A minibinder against sarcosine oxidase subunit gamma

The binder covers a patch of strands and flanking loops on sarcosine oxidase subunit gamma from Hyphomicrobiales, where prolines and a tryptophan lie among charged and polar side chains.

Target sequence: MADPMTTASAAPRALEALAGHYAAGPGVSLVPIPARTHVSLRAHPDAVSAVAAALGLSLPDQPKTSVVAEGMAALWLGPEDWLLVGGPPASQLIAAVEASGTALHSAVDVTDRYVGIRIEGPAAEAVLSSNCPQDLRPQTFPVGAVSRSVLAKAEIVIWRPSESEFEILCVRSFADYVWGLLTEAAHFPAV

Starting binder, 64 residues: GRYEELTFEEKLEMVESGDPEKVRRAMLALDIQTNDDNPEDGKRYEEVWKEFYEKGLGFVFLSP

A model of the two together, with the target as the first chain:
């Protein structure tokens, strides 16, 4: 018989990592993104159409691009490798993918692995660039662009969903570190 | 920053080694250093990913 009272406590810790945080500086605001679905999706090219149909969301096929539909996004992280962000709970997305009739995929619930921060405003690029070596100019990192990157010593995923908005994702153990770097950059910009 | 600036040859050698930590560092550096408006970067990006898959490192899309 399984242990009768074992219960995972995941969602409150994810929200609590940055709960109630907000920061602003000249031309920028930093807002923790409320807990949302994260699914690590891998799919063989032969399975992509069936998986996309099951999800109701096209999967981007160009490096470092994204597709957004109805509050859910697919972020391209590598060939055959996407991060699904938002939308229904992970269990629902995984069930839909499993029902797609193809076996050449992997969908893993990573909802509690990542913490998201929205960096918004005309100074968002400058604030992010103060600790990120990525070239974030619009001509090299346009709207919809995605990349794995770093913020100082923390590995992150950077996404530009609109012209003056970035979202970053980091593993929850780095949430306070990342928040501190961003708030310092927002309040005390390098002159 | 905290990432290593790596030459194309260094990235390729690290992927060819098959060592998981070296591969992870090389692929991260590749993502950071690739400039979308430079055609040579695009060719090198594709070449490193091709080696990644030829080494079986994209392996196991069917595994948990």
């Amino acid at each position: 018989m399984a242990d009768p009272m074992t219960t995972a406590s995941a969602a409150p810790r994810a929200l609590e990592a940055l709960a109630g945080h907000y920061a602003a500086g000249p031309g920028v605001s930093l807002v923790p993104i409320p807990a949302r679905t994260h699914v690590s999706l891998r799919a063989h090219p032969d399975a992509v159409s069936a998986v996309a149909a099951a999800l109701g969301l096209s999967l981007p096929d160009q490096p470092k691009t994204s597709v957004v539909a109805e509050g859910m996004a697919a972020l391209w992280l590598g060939p055959e490798d996407w991060l699904l962000v938002g939308g229904p709970p992970a269990s629902q997305l995984i069930a839909a993918v499993e029902a797609s009739g193809t076996a050449l995929h992997s969908a893993v619930d990573v909802t509690d692995r990542y913490v998201g921060i929205r960096i918004e405003g005309p100074a968002a690029e400058a604030v992010l660039s103060s600790n990120c070596p990525q070239d974030l100019r619009p001509q090299t990192f346009p709207v919809g662009a995605v990349s794995r990157s770093v913020l100082a010593k923390a590995e992150i995923v950077i996404w530009r969903p609109s012209e003056s908005e970035f979202e970053i994702l980091c593993v929850r153990s780095f949430a306070d570190y990342v928040w501190g770097l961003l708030t310092e950059a927002a309040h005390f910009p390098a002159v | 920053g905290r990432y290593e600036e790596l030459t194309f040859e260094e990235k390729l050698e690290m992927v060819e080694s098959g060592d998981p930590e070296k591969v992870r560092r090389a692929m991260l550096a590749l993502d950071i250093q690739t400039n979308d408006d430079n055609p040579e970067d695009g060719k090198r990006y594709e070449e490193v990913w091709k080696e990644f898959y030829e080494k079986g490192l994209g392996f196991v899309f069917l595994s948990p």

All structures and outcomes here come from computed predictions, not measurements. Every change is in the binder, and each variant is compared with its parent, the best design up to that point.

The change p.Tyr45Glu replaces a helix 3 tyrosine that rests against target Pro63 and Trp76. It probably impairs binding severely. No reliable complex is predicted, plausibly because a charged carboxylate cannot replace an aromatic ring on this nonpolar patch.

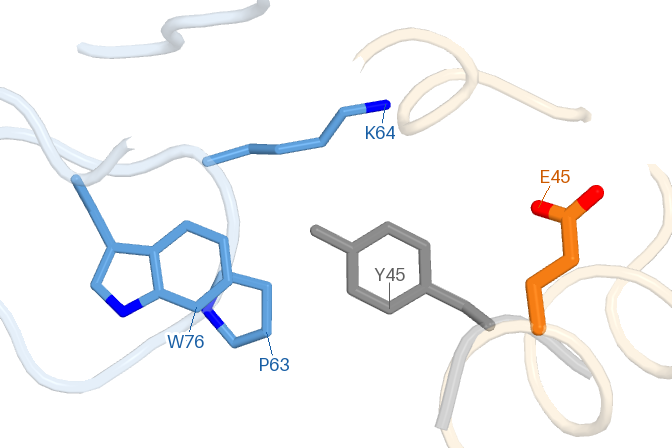
The change p.Tyr45Glu is overlaid on the parent's pose, with the old side chain gray, the new one orange, and target Pro63, Lys64 and Trp76 blue. In every panel, a dashed line is a polar contact in that particular model; the description keeps to bonds found in a majority of the models.

The loop changes p.Arg2Glu, p.Tyr3Phe and p.Phe61His come together. Of the old residues, only Tyr3 steadily touches the target, at Pro133 and Val150. The combination is likely a major setback. The binder cannot be placed with confidence, and no single change can be blamed.

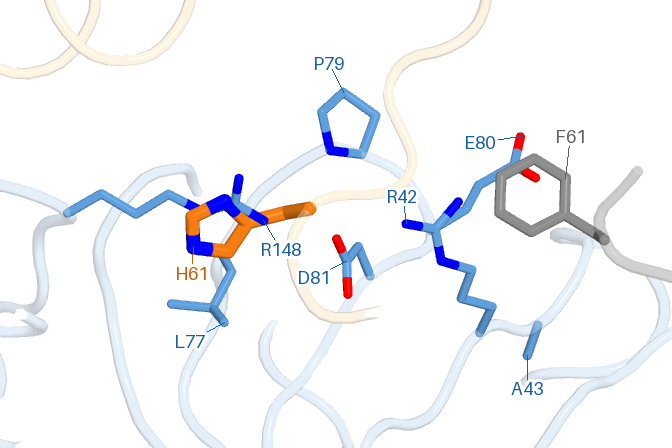
The change p.Phe61His is overlaid on the parent's pose near target Arg42, Pro79, Glu80 and Arg148.

The pair p.Asp31Asn and p.Trp49Gln alters helices 2 and 3. Binder Asp31 makes backbone hydrogen bonds with target Lys64 and Gln134 and lies against target Arg148, while Trp49 covers target Gly78 and Pro79. The binder carrying both is predicted to fall far short of the parent. Its position becomes uncertain, perhaps through loss of the charge, the broad ring or both.

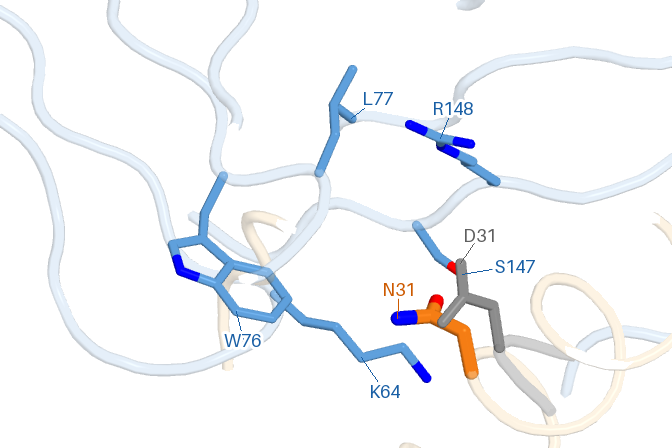
The change p.Asp31Asn is overlaid on the parent's pose near target Lys64, Ser147 and Arg148.

The change p.Asp36Val replaces a loop aspartate that grazes target Lys64 and Thr140. With it, the binder is expected to hold the target more firmly, and this variant becomes the parent. Valine only brushes target Pro63 and Lys64, while binder Leu62 gains contact with target Arg42. A small nonpolar group may suit the proline's surroundings, though such light contacts explain little.

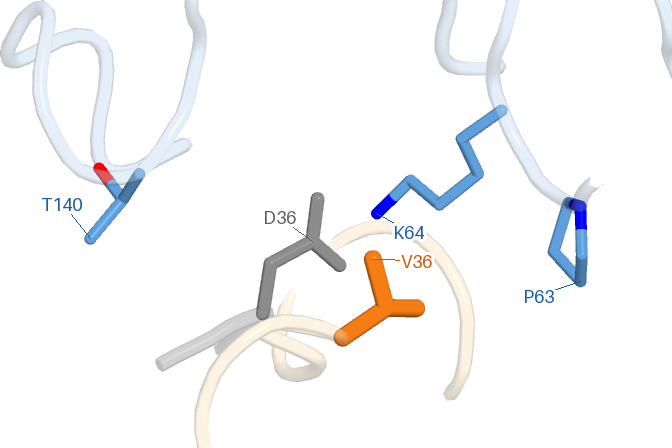
The change p.Asp36Val appears with target Pro63, Lys64 and Thr140.

Next come p.Arg2Glu, p.Ile32Thr and p.Phe61Asp. In the parent, Arg2 has no steady partner, Ile32 in helix 2 meets target Pro133 and Ser149, and Phe61 now leans on target Arg148. Predicted affinity rises sharply, and all three are carried forward.

Binder Thr32 still touches target Pro133, hydrogen-bonds to target Ser149 and adds a backbone hydrogen bond with target Gln134. Binder Glu2 and Asp61 make no lasting contact. Binder Leu28 gains target Val150, binder Pro64 reaches target Tyr114, and binder Leu62 trades target Arg42 for a backbone hydrogen bond with target Arg148. Threonine's hydroxyl plausibly suits this partly polar site, but its share of the gain is not isolated.

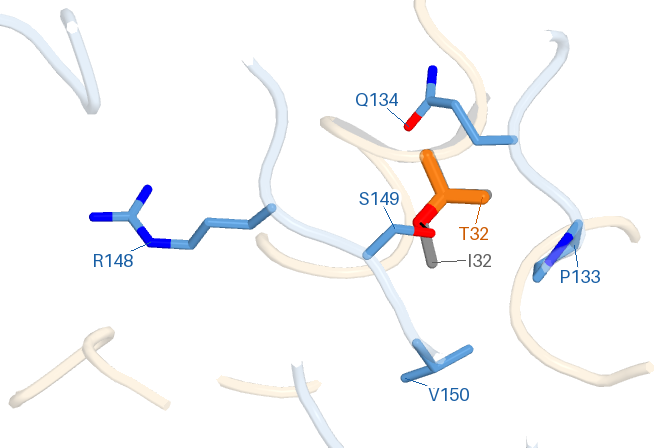
The change p.Ile32Thr appears with target Pro133, Gln134 and Ser149.

Another variant combines p.Glu4Leu, p.Leu28Trp and p.Thr32Leu. Binder loop residue Glu4 touches target Pro133, Leu28 in helix 2 lies across target Arg148, Ser149, Val150 and Glu155, and binder Thr32 makes the bonds just described. The computed effect is strongly unfavorable for binding. No dependable pose emerges; tryptophan may crowd the strands, and leucine lacks threonine's hydroxyl.

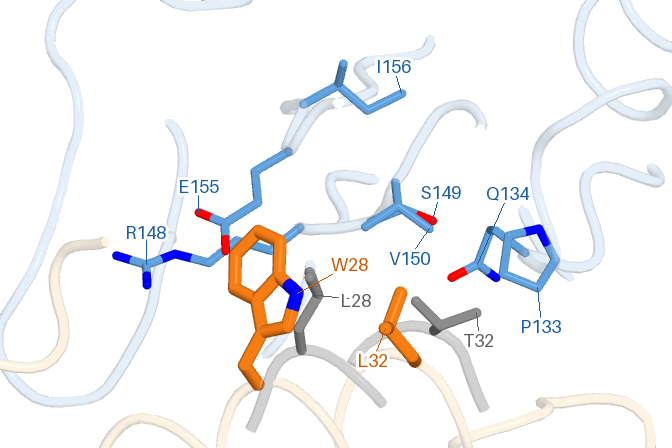
The changes p.Leu28Trp and p.Thr32Leu appear with target Pro133, Arg148, Ser149 and Glu155.

The pair p.Asn35Gln and p.Asp37Leu alters the loop after helix 2, where both old residues touch target Thr140 and Asp37 also meets target Gln139. It probably weakens binding greatly. The complex is no longer predicted reliably, which may reflect a need for short polar side chains here.

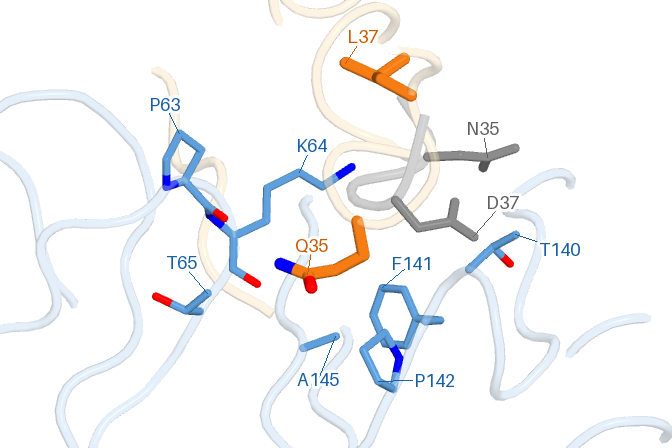
The changes p.Asn35Gln and p.Asp37Leu are overlaid on the parent's pose near target Lys64, Thr140 and Pro142.

The change p.Gly1Met gives a side chain to the binder's first residue, which has no stable target contact. It is likely a large setback. Methionine forms a backbone-to-backbone hydrogen bond with target Lys153, but binder Leu28 loses target Val150, and binder Gly58 loses its backbone hydrogen bond with target Arg42. The new attachment may pull the binder slightly out of place.

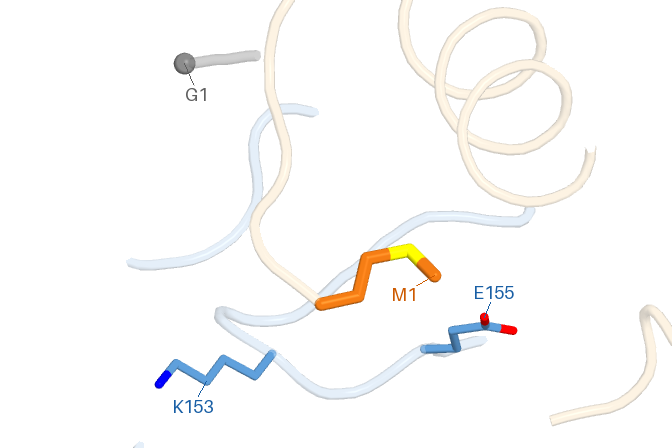
The change p.Gly1Met appears with target Lys153 and Glu155, with the parent overlaid on the variant's pose.

The change p.Asn35Ser shortens the loop residue lying against target Thr140. The binder carrying it is predicted to underperform the parent by a wide margin. No convincing pose remains, suggesting that asparagine's amide supports the contact or the loop's shape in a way serine cannot.

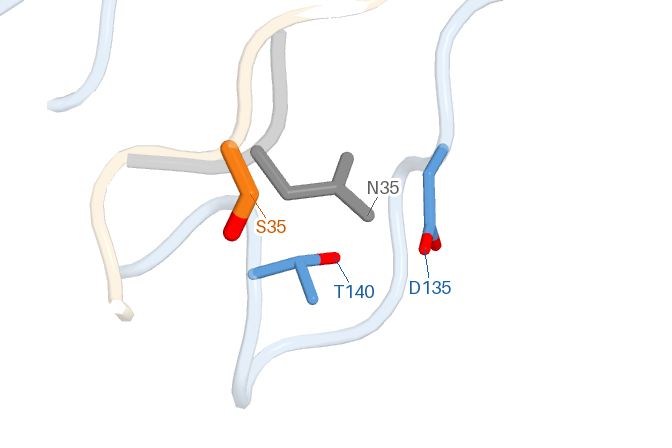
The change p.Asn35Ser appears with target Asp135 and Thr140.

The change p.Gly1Met returns alongside p.Asp37Asn. In the parent, Gly1 has no steady partner and Asp37 rests on target Gln139 and Thr140. With both changes, the binder is expected to grip the target more firmly, and both are kept. Met1 skims target Lys153 and Glu155, Asn37 skims target Gln139, Thr140 and Pro142, and binder Leu62 loses its backbone bond with target Arg148. Since methionine alone fares badly, the neutral amide at 37 appears to make the difference, although the contacts do not show why.

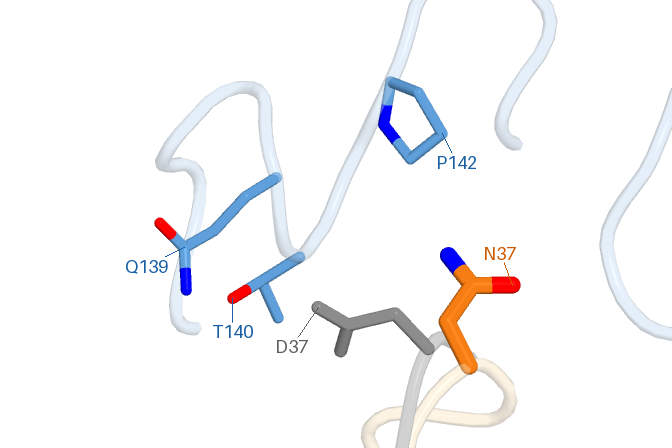
The change p.Asp37Asn appears with target Gln139, Thr140 and Pro142.

The change p.Gly58Glu replaces a loop glycine that has a backbone hydrogen bond with target Arg42. Modelled affinity falls. Glutamate only grazes that arginine despite their opposite charges, while binder Met1 gains a backbone bond with target Lys153. Glycine's flexibility may be what allows the original bond.

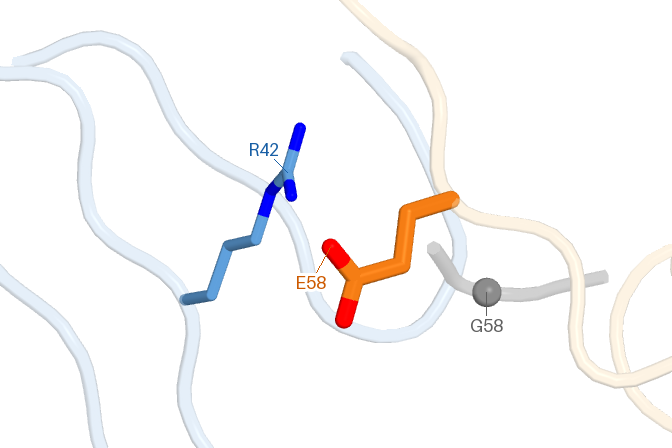
The change p.Gly58Glu appears with target Arg42.

The pair p.Asn35Leu and p.Asp61Glu alters two loop residues, the former resting on target Thr140 and the latter just reaching target Arg113. The predicted effect is highly unfavorable for binding. No trustworthy pose is found, as with the other replacements of binder Asn35, though the change at 61 may contribute.

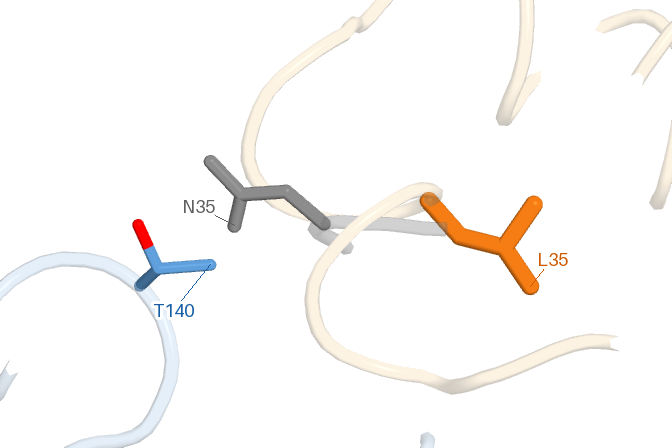
The change p.Asn35Leu is overlaid on the parent's pose near target Thr140.

The changes p.Leu28Ser, p.Tyr45Phe and p.Tyr53Arg span helices 2 and 3. Leu28 contacts target Arg148 and Ser149, Tyr45 contacts target Pro63, Lys64 and Trp76, and Tyr53 contacts target Pro79 and Glu80. Together the changes probably impair binding badly. The binder has no clear placement, possibly because both helices lose packing at once.

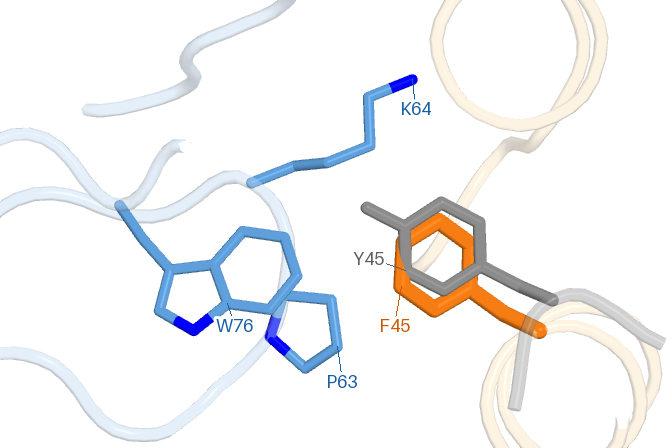
The change p.Tyr45Phe appears with target Pro63, Lys64 and Trp76.

The next variant carries p.Val36Asn and p.Pro64Arg. Binder Val36 lies against target Lys64. The binder's terminal Pro64 has a backbone hydrogen bond with target Arg113 and nestles among target Tyr114, Glu155, Ile156 and Val157. The pair is likely a setback. Asn36 keeps the lysine contact and bonds to the backbone of target Pro63, and binder Leu62 and Ser63 gain hydrogen bonds, but Arg64 merely brushes target Arg113, Glu155 and Val171. The lost proline packing may outweigh the added bonds.

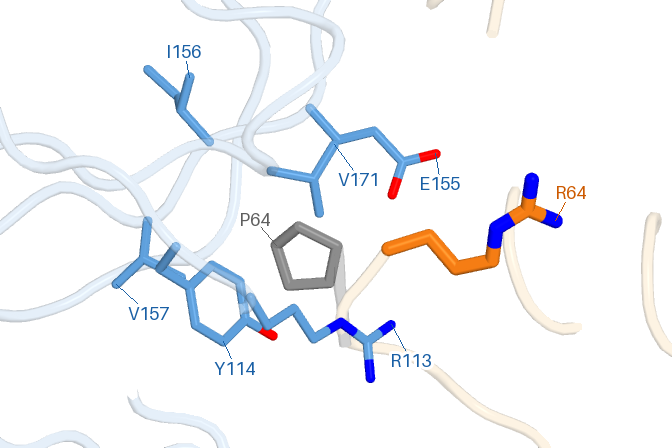
The change p.Pro64Arg appears with target Arg113, Tyr114, Glu155 and Val171.

The changes p.Glu2Gln, p.Asp31Val and p.Leu62Glu come together. Glu2 lightly touches target Lys153, and Leu62 leans on target Arg148. Binder Asp31 forms a salt bridge with that arginine and backbone hydrogen bonds with target Lys64, Gln134 and Ser147. The binder carrying all three is predicted to bind far less well than the parent. No reliable complex results; the missing salt bridge is one plausible cause.

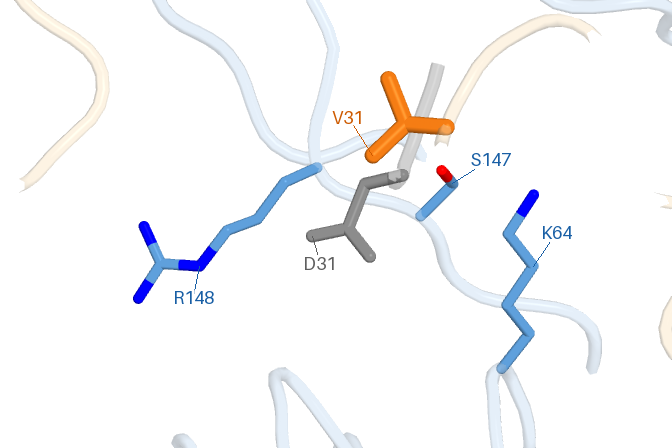
The change p.Asp31Val appears with target Lys64, Ser147 and Arg148.

The change p.Glu5Pro affects a loop residue with no persistent target contact. With it, the binder is expected to hold the target about as firmly, and the parent is retained. Proline also stays clear of the target, which may explain the tolerance. Binder Val36 and Leu62 gain contacts, while binder Leu28 and Thr32 lose some packing.

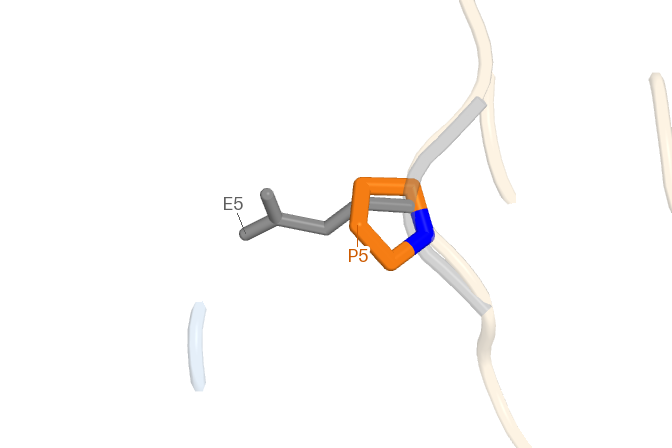
The change p.Glu5Pro appears with no target residue near enough to draw.

The pair p.Leu28Tyr and p.Trp49Tyr replaces the leucine on target Arg148 and Ser149 and the tryptophan on target Gly78 and Pro79. Predicted affinity falls steeply. Tyr28 additionally reaches target Val150 and Glu155, Tyr49 keeps only target Pro79, and binder Asp31 loses its backbone bond with target Gln134. Extra bulk may displace helix 2, or the smaller ring at 49 may cover too little.

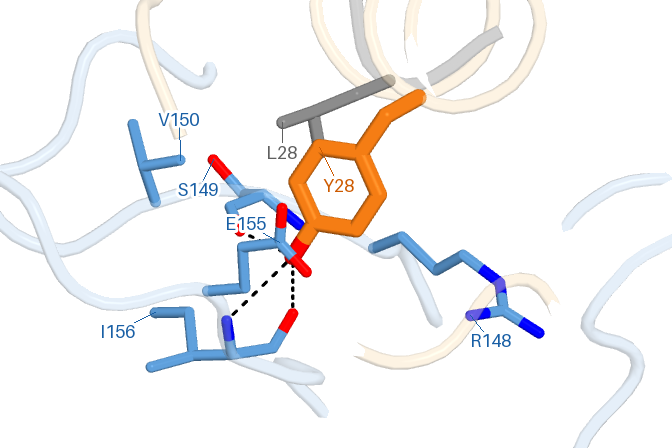
The change p.Leu28Tyr appears with target Arg148, Ser149, Val150 and Glu155.

The best design overall carries p.Gly1Met, p.Arg2Glu, p.Ile32Thr, p.Asp36Val, p.Asp37Asn and p.Phe61Asp. It is predicted to bind far better than the start, with a confidently modelled interface.

Final sequence: MEYEELTFEEKLEMVESGDPEKVRRAMLALDTQTNVNNPEDGKRYEEVWKEFYEKGLGFVDLSP

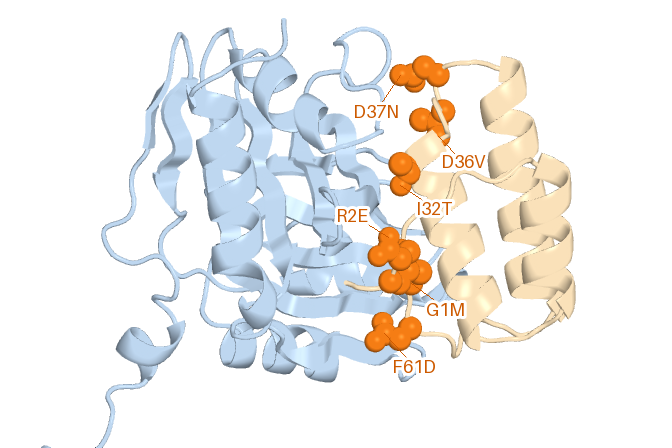
The final complex has the target in pale blue, the binder in pale orange and the side chains that differ from the start as orange spheres.

Against this target, the predictions favor large aromatics along helix 3: Tyr45 on target Pro63 and Trp76, and binder Trp49 and Tyr53 around target Pro79. On helix 2 they favor Arg24 paired with target Glu155, a medium nonpolar Leu28, an acidic Asp31 beside target Arg148, and a small polar Thr32 by target Pro133. The binder's loops do best with Asn35, a small nonpolar residue at 36, a neutral amide at 37 and Gly58, plus nonpolar Leu62 and Pro64 against target Arg148 and Tyr114, respectively. Several of these preferences rest on grouped changes, and that for binder Arg24 on its contact alone.

The predictions argue against glutamate at binder positions 45 or 58, replacing Asn35, and adding Met1 without Asn37. Less certainly, they disfavor bulky rings at 28, losing the charge at 31 and shrinking the side chain at 49. Added hydrogen bonds do not ensure better predicted binding when existing contacts are lost.